The starting design is a nanobody set against a bacterial HTH iclR-type domain-containing protein.

Target sequence: MSQNSDAELTPSSPRFTPVQGQYLAFIYAYTQVLGRPPAEADLQRYFHVTPPSVHQMVLTLERLGLLSRQPGVARSIRLLAPPEALPLLRSPDHQPVKSSVQRY

Starting nanobody: QVQLQESGGGLVQAGGSLRLSCAASGSKKSIDDGGWYRQAPGKEREFVAGIFIGDFTFYADSVKGRFTISRDNDTVYLQMNSLKPEDTAVYYCAANDDRGPRPPFRNLYWGQGTQVTVSS

Computed backbone of the complex, before any changes:
């Protein structure tokens, strides 16, 4: 019962927020196409967000058990969420992150 | 089913240019996500350049400023300028098959490769 921090994968039961899902989907797609994990700078450029915002998101995803990384080591992200659970990646212009980034 | 065919490889002197093409055929005529990789003899295959949906591009540090990836509907290009002997390799195209309504990017298809040789 205590581990019901319960990641939600659909609107009725999402394991992660829509914004978080897009980060995971990008990490997956980037790794599949390029054969190595993205650096945080790649996330900054794709999602049009600041370095501190990307870093906080990466830390949040790590805390939630959705990825692992080695602190201070570039491109060390390893996705822990199953690929089947990930949303379809949206293009940079259609990201839900745009509304989230505008909130403080 | 997507089939990828690379072309444009060959022999060129250092400082020269080549343009590689990767054409998709079969049941899918467009490429949503694609990339170029290369493998020199005795080395691991390495990433060179990639292009995602929305024409978002990525480059390995070793080729930034010299190589440009681009695409139209069914073809991905790699313009390679200021070529160096260390760019000598077999270049492979890879692309996603975005055929299903809800695919994670699961099916990466590969071409058979095209040889690029840069003489010093």
């Amino acid at each position: 019962m205590s581990q019901n921090s319960d990641a939600e994968l659909t609107p009725s039961s999402p394991r992660f927020t829509p914004v978080q899902g897009q980060y995971l989907a990008f990490i997956y797609a980037y790794t599949q196409v390029l054969g190595r994990p993205p650096a945080e700078a790649d996330l900054q450029r794709y999602f049009h967000v600041t370095p501190p915002s990307v870093h906080q998101m990466v830390l949040t995803l790590e805390r939630l058990g959705l990825l692992s990384r080695q602190p201070g080591v570039a491109r060390s992200i390893r996705l822990l969420a199953p690929p089947e659970a990930l949303p379809l990646l949206r293009s940079p212009d259609h990201q839900p992150v745009k509304s989230s980034v505008q909130r403080y | 089913q997507v089939q990828l065919q690379e072309s444009g490889g060959g022999l060129v002197q250092a400082g020269g240019s080549l343009r590689l093409s990767c054409a998709a055929s079969g049941s899918k005529k467009s490429i949503d996500d694609g990339g170029w990789y290369r493998q020199a003899p005795g080395k691991e295959r390495e990433f060179v350049a990639g292009i995602f949906i929305g024409d978002f591009t990525f480059y390995a540090d070793s080729v930034k400023g010299r190589f440009t990836i681009s695409r139209d509907n069914d073809t991905v290009y790699l313009q390679m300028n200021s070529l160096k002997p260390e760019d000598t390799a077999v270049y492979y195209c890879a692309a996603n098959d975005d055929r299903g309504p809800r695919p994670p990017f699961r099916n990466l298809y590969w071409g058979q490769g095209t040889q690029v040789t840069v003489s010093s």

Numbering runs sequentially along each chain, not by an antibody scheme. The binder's CDR2 supplies most of the interface: Phe52, Phe56 and Phe58 cover a largely helical target patch that includes Phe26, Tyr30, Leu34 and Tyr46. Framework residues and CDR3 add contacts alongside. Every structure and every effect on binding here is a computational prediction, not a measurement. Each step changes the template, the best design so far.

How does predicted affinity respond to F58E? The binder's Phe58 rests against target Phe26, Tyr30, Leu34 and Asp42. Predicted affinity rises sharply, and this becomes the template. Glu58 forms a salt bridge with target Arg45 and a hydrogen bond to Tyr30, which probably outweigh the like charge of nearby Asp42. Binder Ile53 also gains a backbone hydrogen bond to target Tyr46, while binder Tyr37 loses some contact.

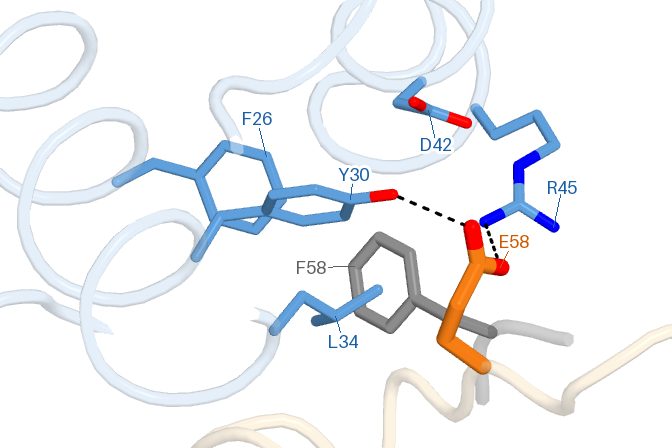
F58E beside target Phe26, Tyr30, Leu34, Asp42 and Arg45, with the old side chain gray, the new one orange and target residues blue. These views use one predicted model apiece and draw its polar contacts as dashes; the discussion ignores those that don't recur across predictions.

Would skipping F56L mean missing a better binder? Phe56 lies against target Phe26, Arg45 and Tyr46. No, predicted binding declines steeply, and no reliable pose emerges. Leucine is hydrophobic too, so the site probably needs the broad, flat ring.

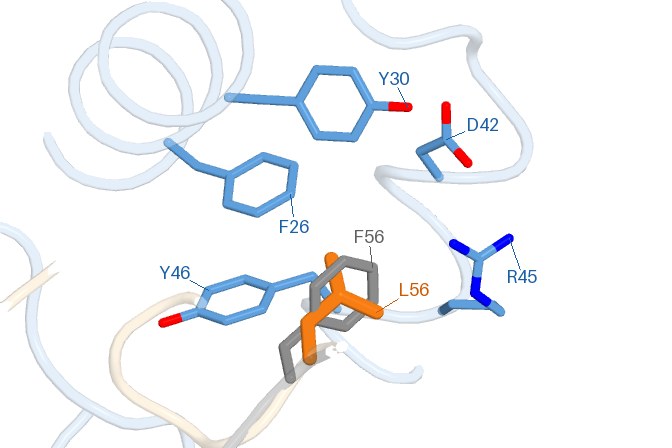
F56L with target Phe26, Tyr30, Asp42, Arg45 and Tyr46.

How does G50D/G54L/F105T rate? Gly50 grazes target Val33, Gly54 grazes Ser91 and Pro92, and Phe105 has no stable contact in this template. Very harmful, by prediction, with no dependable pose. Side chains in place of the glycines may crowd the interface or strain CDR2, but the three effects cannot be separated.

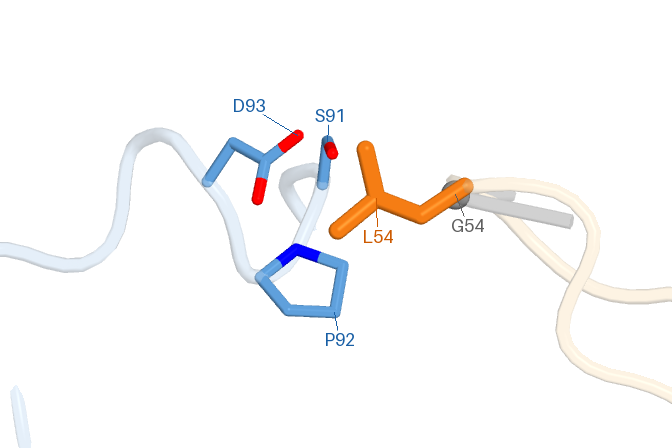
G54L, laid onto the earlier design's pose, near target Ser91, Pro92 and Asp93.

Would F105Y/L108T bind more weakly or more strongly than the template? Phe105 has no lasting partner, while Leu108 leans on target Gln32. More weakly, the prediction says. Tyr105 only brushes target Glu84, Thr108 makes no stable contact, and binder Arg106 loses its backbone hydrogen bond to target Tyr28. A looser CDR3 may explain the drop.

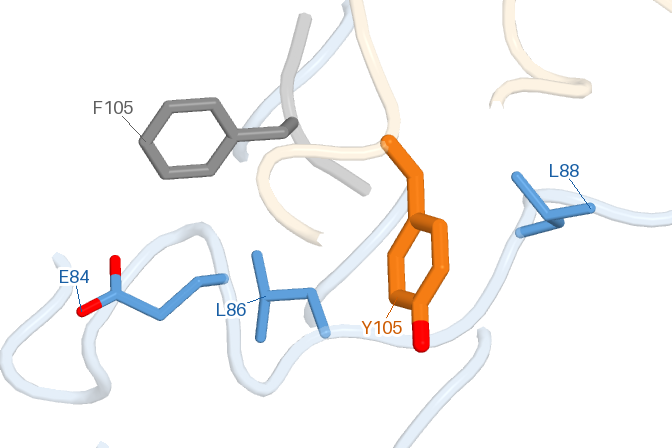
F105Y near target Glu84, Leu86 and Leu88.

Does S30N/P104G affect binding? The binder's Ser30 has no stable contact, and Pro104 skims target Tyr28, Pro83 and Glu84. It doesn't appear to: predicted binding is about level, and the template stays. Neither new residue engages the target, so little seems to be at stake.

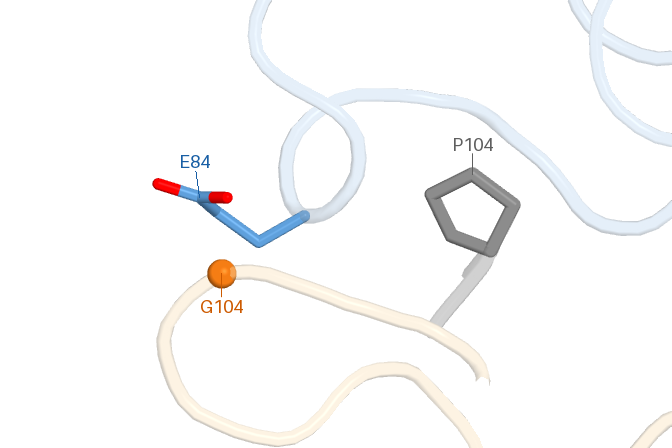
P104G near target Glu84, with the old binder laid onto the new pose.

What happens to predicted affinity with F52I/F105H/R106L? Phe52 covers target Ala29, Tyr30, Val33 and Leu34, Phe105 is unengaged, and Arg106 has that backbone bond to Tyr28. It rises greatly, and all three changes enter the template. Ile52 settles against target Phe26, Ala29 and Tyr30, while His105 and Leu106 make only glancing contact. Binder Tyr37 regains a hydrogen bond to the backbone of target Gly35, though Glu58 lets go of Tyr30. A compact, branched side chain may fit this hydrophobic spot better, but no single change can claim the gain.

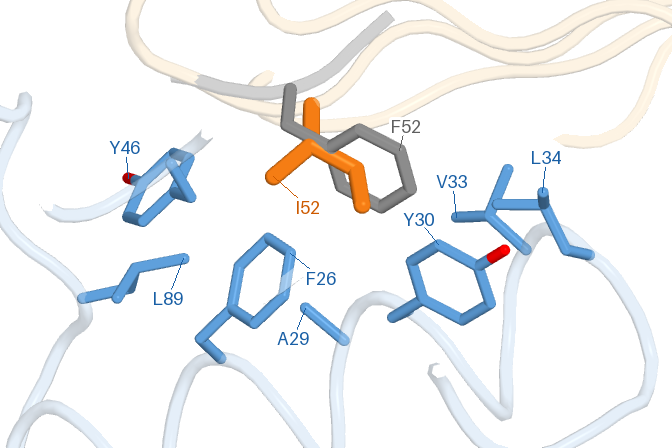
F52I among target Phe26, Ala29, Tyr30, Val33, Leu34, Tyr46 and Leu89.

Would passing over I52Y/L108D cost us a better binder? Ile52 sits on target Phe26, Ala29 and Tyr30, and Leu108 on Gln32. No, modelled binding is far weaker, and the pose is uncertain. Tyrosine may be too long and polar for its spot, or aspartate a poor substitute for leucine's nonpolar surface.

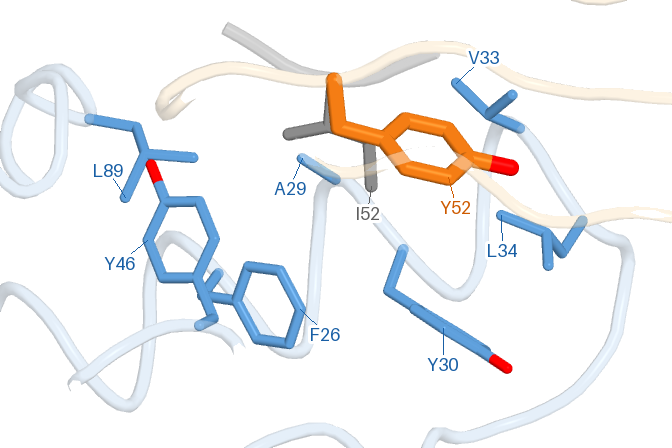
I52Y, laid onto the earlier design's pose, among target Phe26, Ala29, Tyr30, Val33, Leu34, Tyr46 and Leu89.

How should we rate F56E/R102I? Phe56 now contacts target Phe26, Tyr30, Asp42, Arg45 and Tyr46, while Arg102 just reaches Pro83. It is predicted to be very harmful, and no convincing pose forms. Trading the ring for a negative charge near Asp42 is the likelier cause, although both changes may contribute.

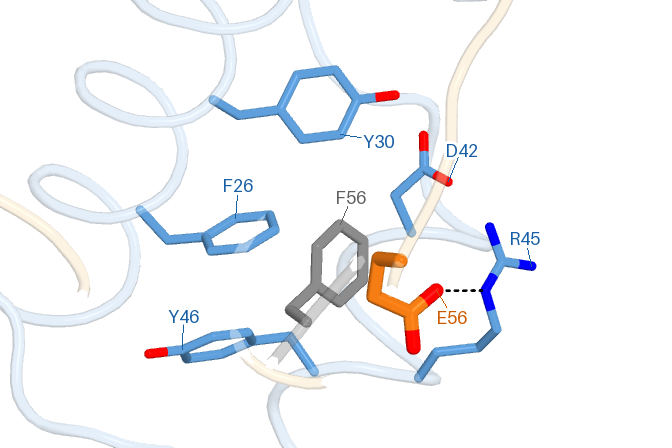
F56E with target Phe26, Tyr30, Asp42, Arg45 and Tyr46.

Is I53L expected to bind more weakly or more strongly? Ile53 touches target Leu89 and bonds to Tyr46 through its backbone. Probably neither: the two are roughly equal, so Ile53 stays. Leu53 keeps both contacts and reaches target Arg90 and Ser91, suggesting that either aliphatic shape will do.

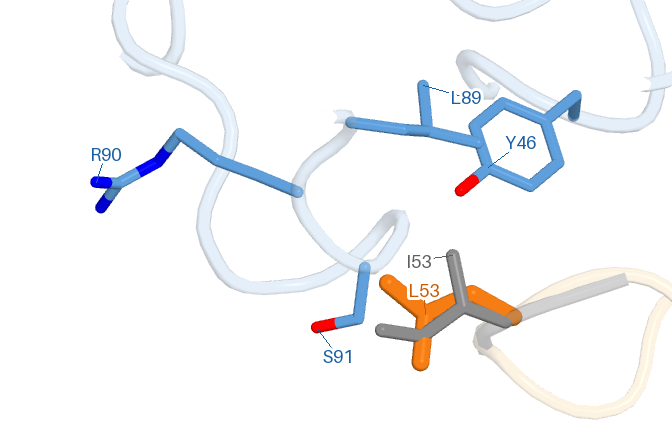
I53L beside target Tyr46, Leu89, Arg90 and Ser91.

Does F56G/P103L/L108R alter binding? Phe56 occupies its aromatic patch, Pro103 meets target Glu84, and Leu108 meets Gln32. It seems to: predicted binding weakens drastically, leaving no trustworthy pose. Glycine removes the ring's packing entirely, which might be enough even without the CDR3 changes.

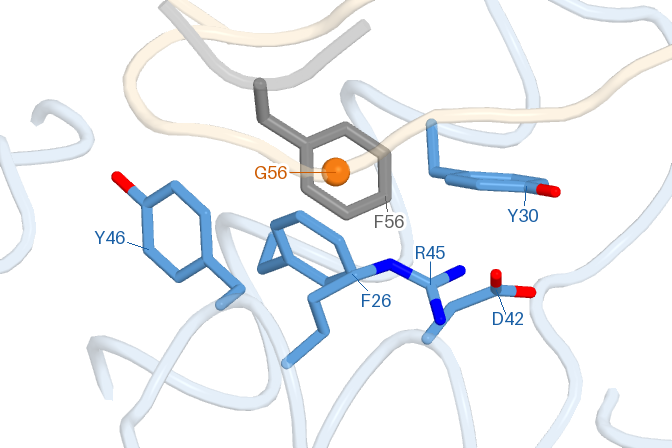
F56G with target Phe26, Tyr30, Asp42, Arg45 and Tyr46.

Where does I52V/F56H/P104V take predicted affinity? Ile52 and Phe56 share target Phe26 and Tyr30, and Pro104 grazes Pro83. It falls a long way, with no settled pose. Valine is shorter than isoleucine and histidine smaller and more polar than phenylalanine, so together they may underfill the hydrophobic center.

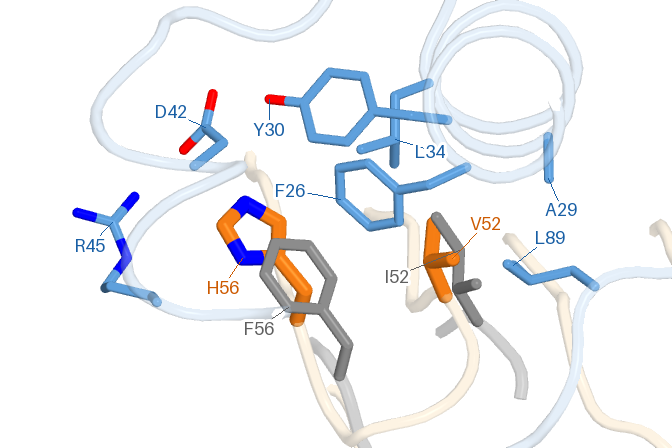
F56H and I52V with target Phe26, Ala29, Tyr30, Leu34, Asp42, Arg45 and Leu89.

Would leaving out N96L/P104G mean missing a better binder? Asn96 has no stable contact, and Pro104 only skims target Pro83. Yes, it is predicted to bind better, and it becomes the template. Leu96 lies against target Tyr28, Ala29 and Gln32, binder Pro101 gains contact with Pro83, and Gly104 stays clear. Leucine's new nonpolar contact is a plausible reason, though glycine may help the loop adjust.

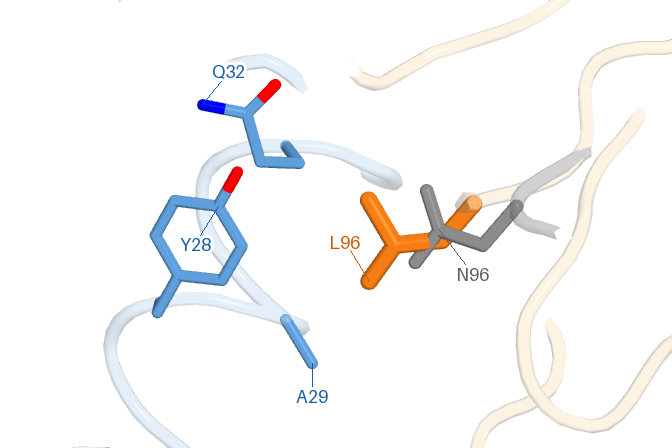
N96L against target Tyr28, Ala29 and Gln32.

How does F56W/R99H/P103R rate? Phe56 contacts target Phe26, Tyr30, Arg45 and Tyr46, while Arg99 brushes Leu88 and Pro103 brushes Glu84. Very harmful, according to the prediction. Trp56 keeps the ring's partners and adds Asp42, His99 is unengaged, and Arg103 still brushes Glu84. Binder Glu58 gains a salt bridge to target Arg36, but Pro101 comes away from Tyr28 and Pro83. These contacts do not explain so large a loss.

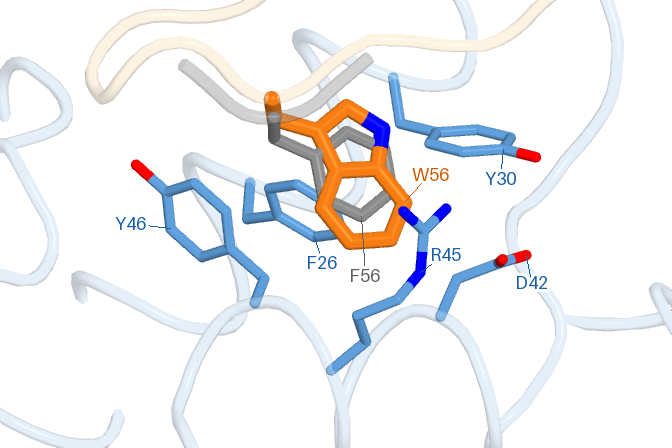
F56W with target Phe26, Tyr30, Asp42, Arg45 and Tyr46.

Would I52T/P101L bind more weakly or more strongly? Ile52 rests on target Phe26 and Tyr30, and Pro101 on Tyr28, Pro83 and Leu86. Much more weakly, by prediction, and without a reliable pose. Threonine brings a hydroxyl into a hydrophobic spot, and losing proline may reshape CDR3; either could be responsible.

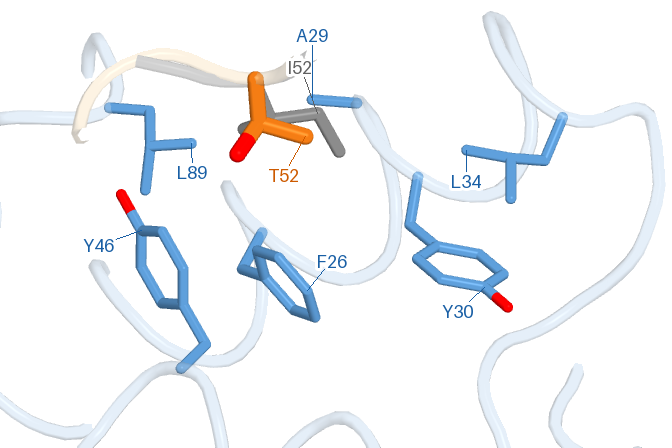
I52T, laid onto the earlier design's pose, among target Phe26, Ala29, Tyr30, Leu34, Tyr46 and Leu89.

Does P103G affect binding? Pro103 has only a glancing contact with target Glu84. Apparently not: predicted binding is about the same, and the template stands. Gly103 makes no stable contact, and binder Pro101 leaves target Tyr28 and Pro83, so those contacts seem dispensable.

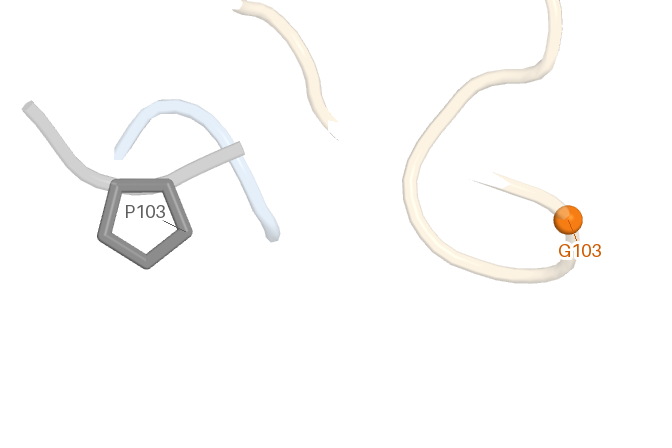
P103G, with the old binder laid onto the new pose and no target residue close enough to draw.

How does predicted affinity respond to G34V? The binder's Gly34 grazes target Val33. It holds steady, and the change is not kept. Val34 also only grazes that residue, so the added bulk seems to find little to pack against.

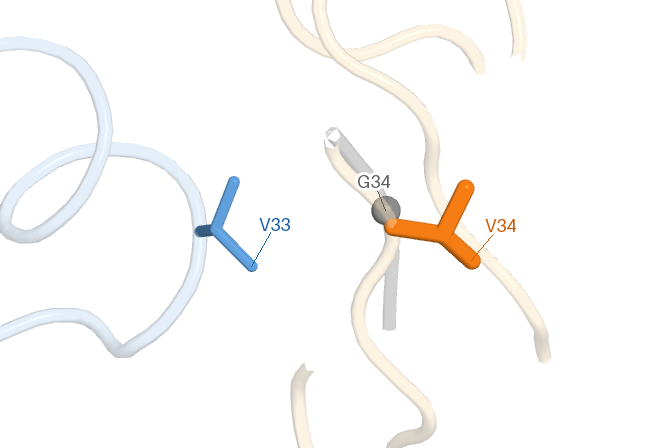
G34V beside target Val33.

Would omitting I53S/P101L/P103G lose us a better binder? Ile53 touches target Leu89 and Ser91 and bonds to Tyr46, Pro101 rests on Tyr28, Pro83 and Leu86, and Pro103 skims Glu84. No, predicted binding declines. Ser53 hydrogen-bonds to Tyr46 and the backbone of Arg90 and Ser91, while Leu101 and Gly103 make no stable contact. Since P103G alone makes little difference, the cost probably lies in losing isoleucine's bulk, the ring of Pro101, or both.

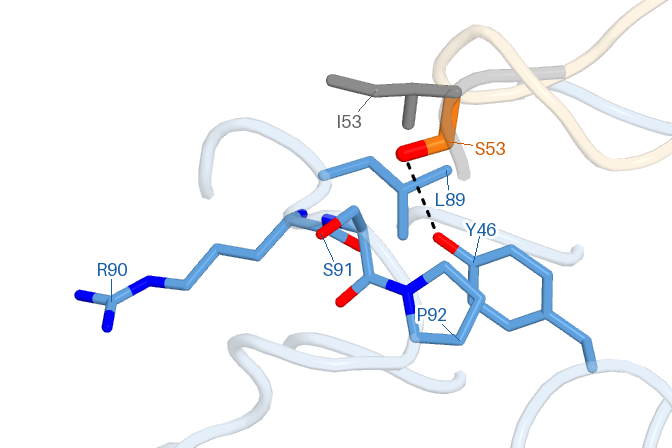
I53S beside target Tyr46, Leu89, Arg90, Ser91 and Pro92.

The best design overall carries F52I/F58E/N96L/P104G/F105H/R106L. It is predicted to bind far better than the start, with a confidently modelled interface.

Final nanobody: QVQLQESGGGLVQAGGSLRLSCAASGSKKSIDDGGWYRQAPGKEREFVAGIIIGDFTEYADSVKGRFTISRDNDTVYLQMNSLKPEDTAVYYCAALDDRGPRPGHLNLYWGQGTQVTVSS

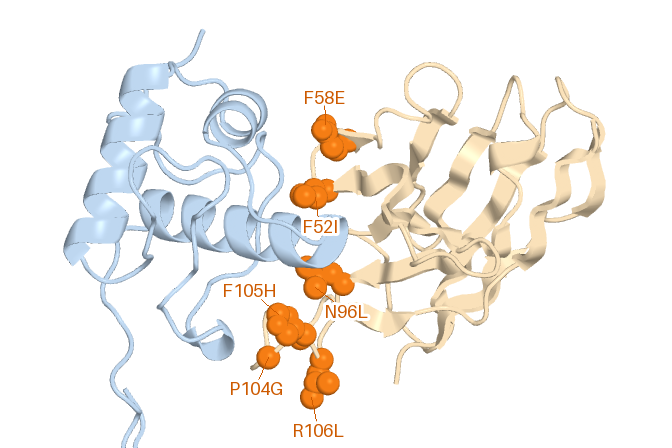
The whole final complex, with the target pale blue, the binder pale orange and side chains that differ from the start as orange spheres.

For this target, the predictions favor a closely fitted hydrophobic center with a charge at its edge. In the binder, that means Phe56 and Ile52 against target Phe26 and Tyr30, and Glu58 paired with target Arg45. Binder position 53 accepts isoleucine or leucine near target Leu89. In CDR3, the favored design places Leu96, Pro101 and Leu108 along the target surface around Tyr28, Gln32 and Pro83, whereas glycine is tolerated at 103 and 104.

Above all, the predictions argue against replacing Phe56: every variant that does so fares far worse, though only leucine is tried alone. More tentatively, since these changes come in groups, they disfavor tyrosine, valine or threonine at 52, polar or charged residues at 108, leucine at 101, and side chains on Gly50 and Gly54.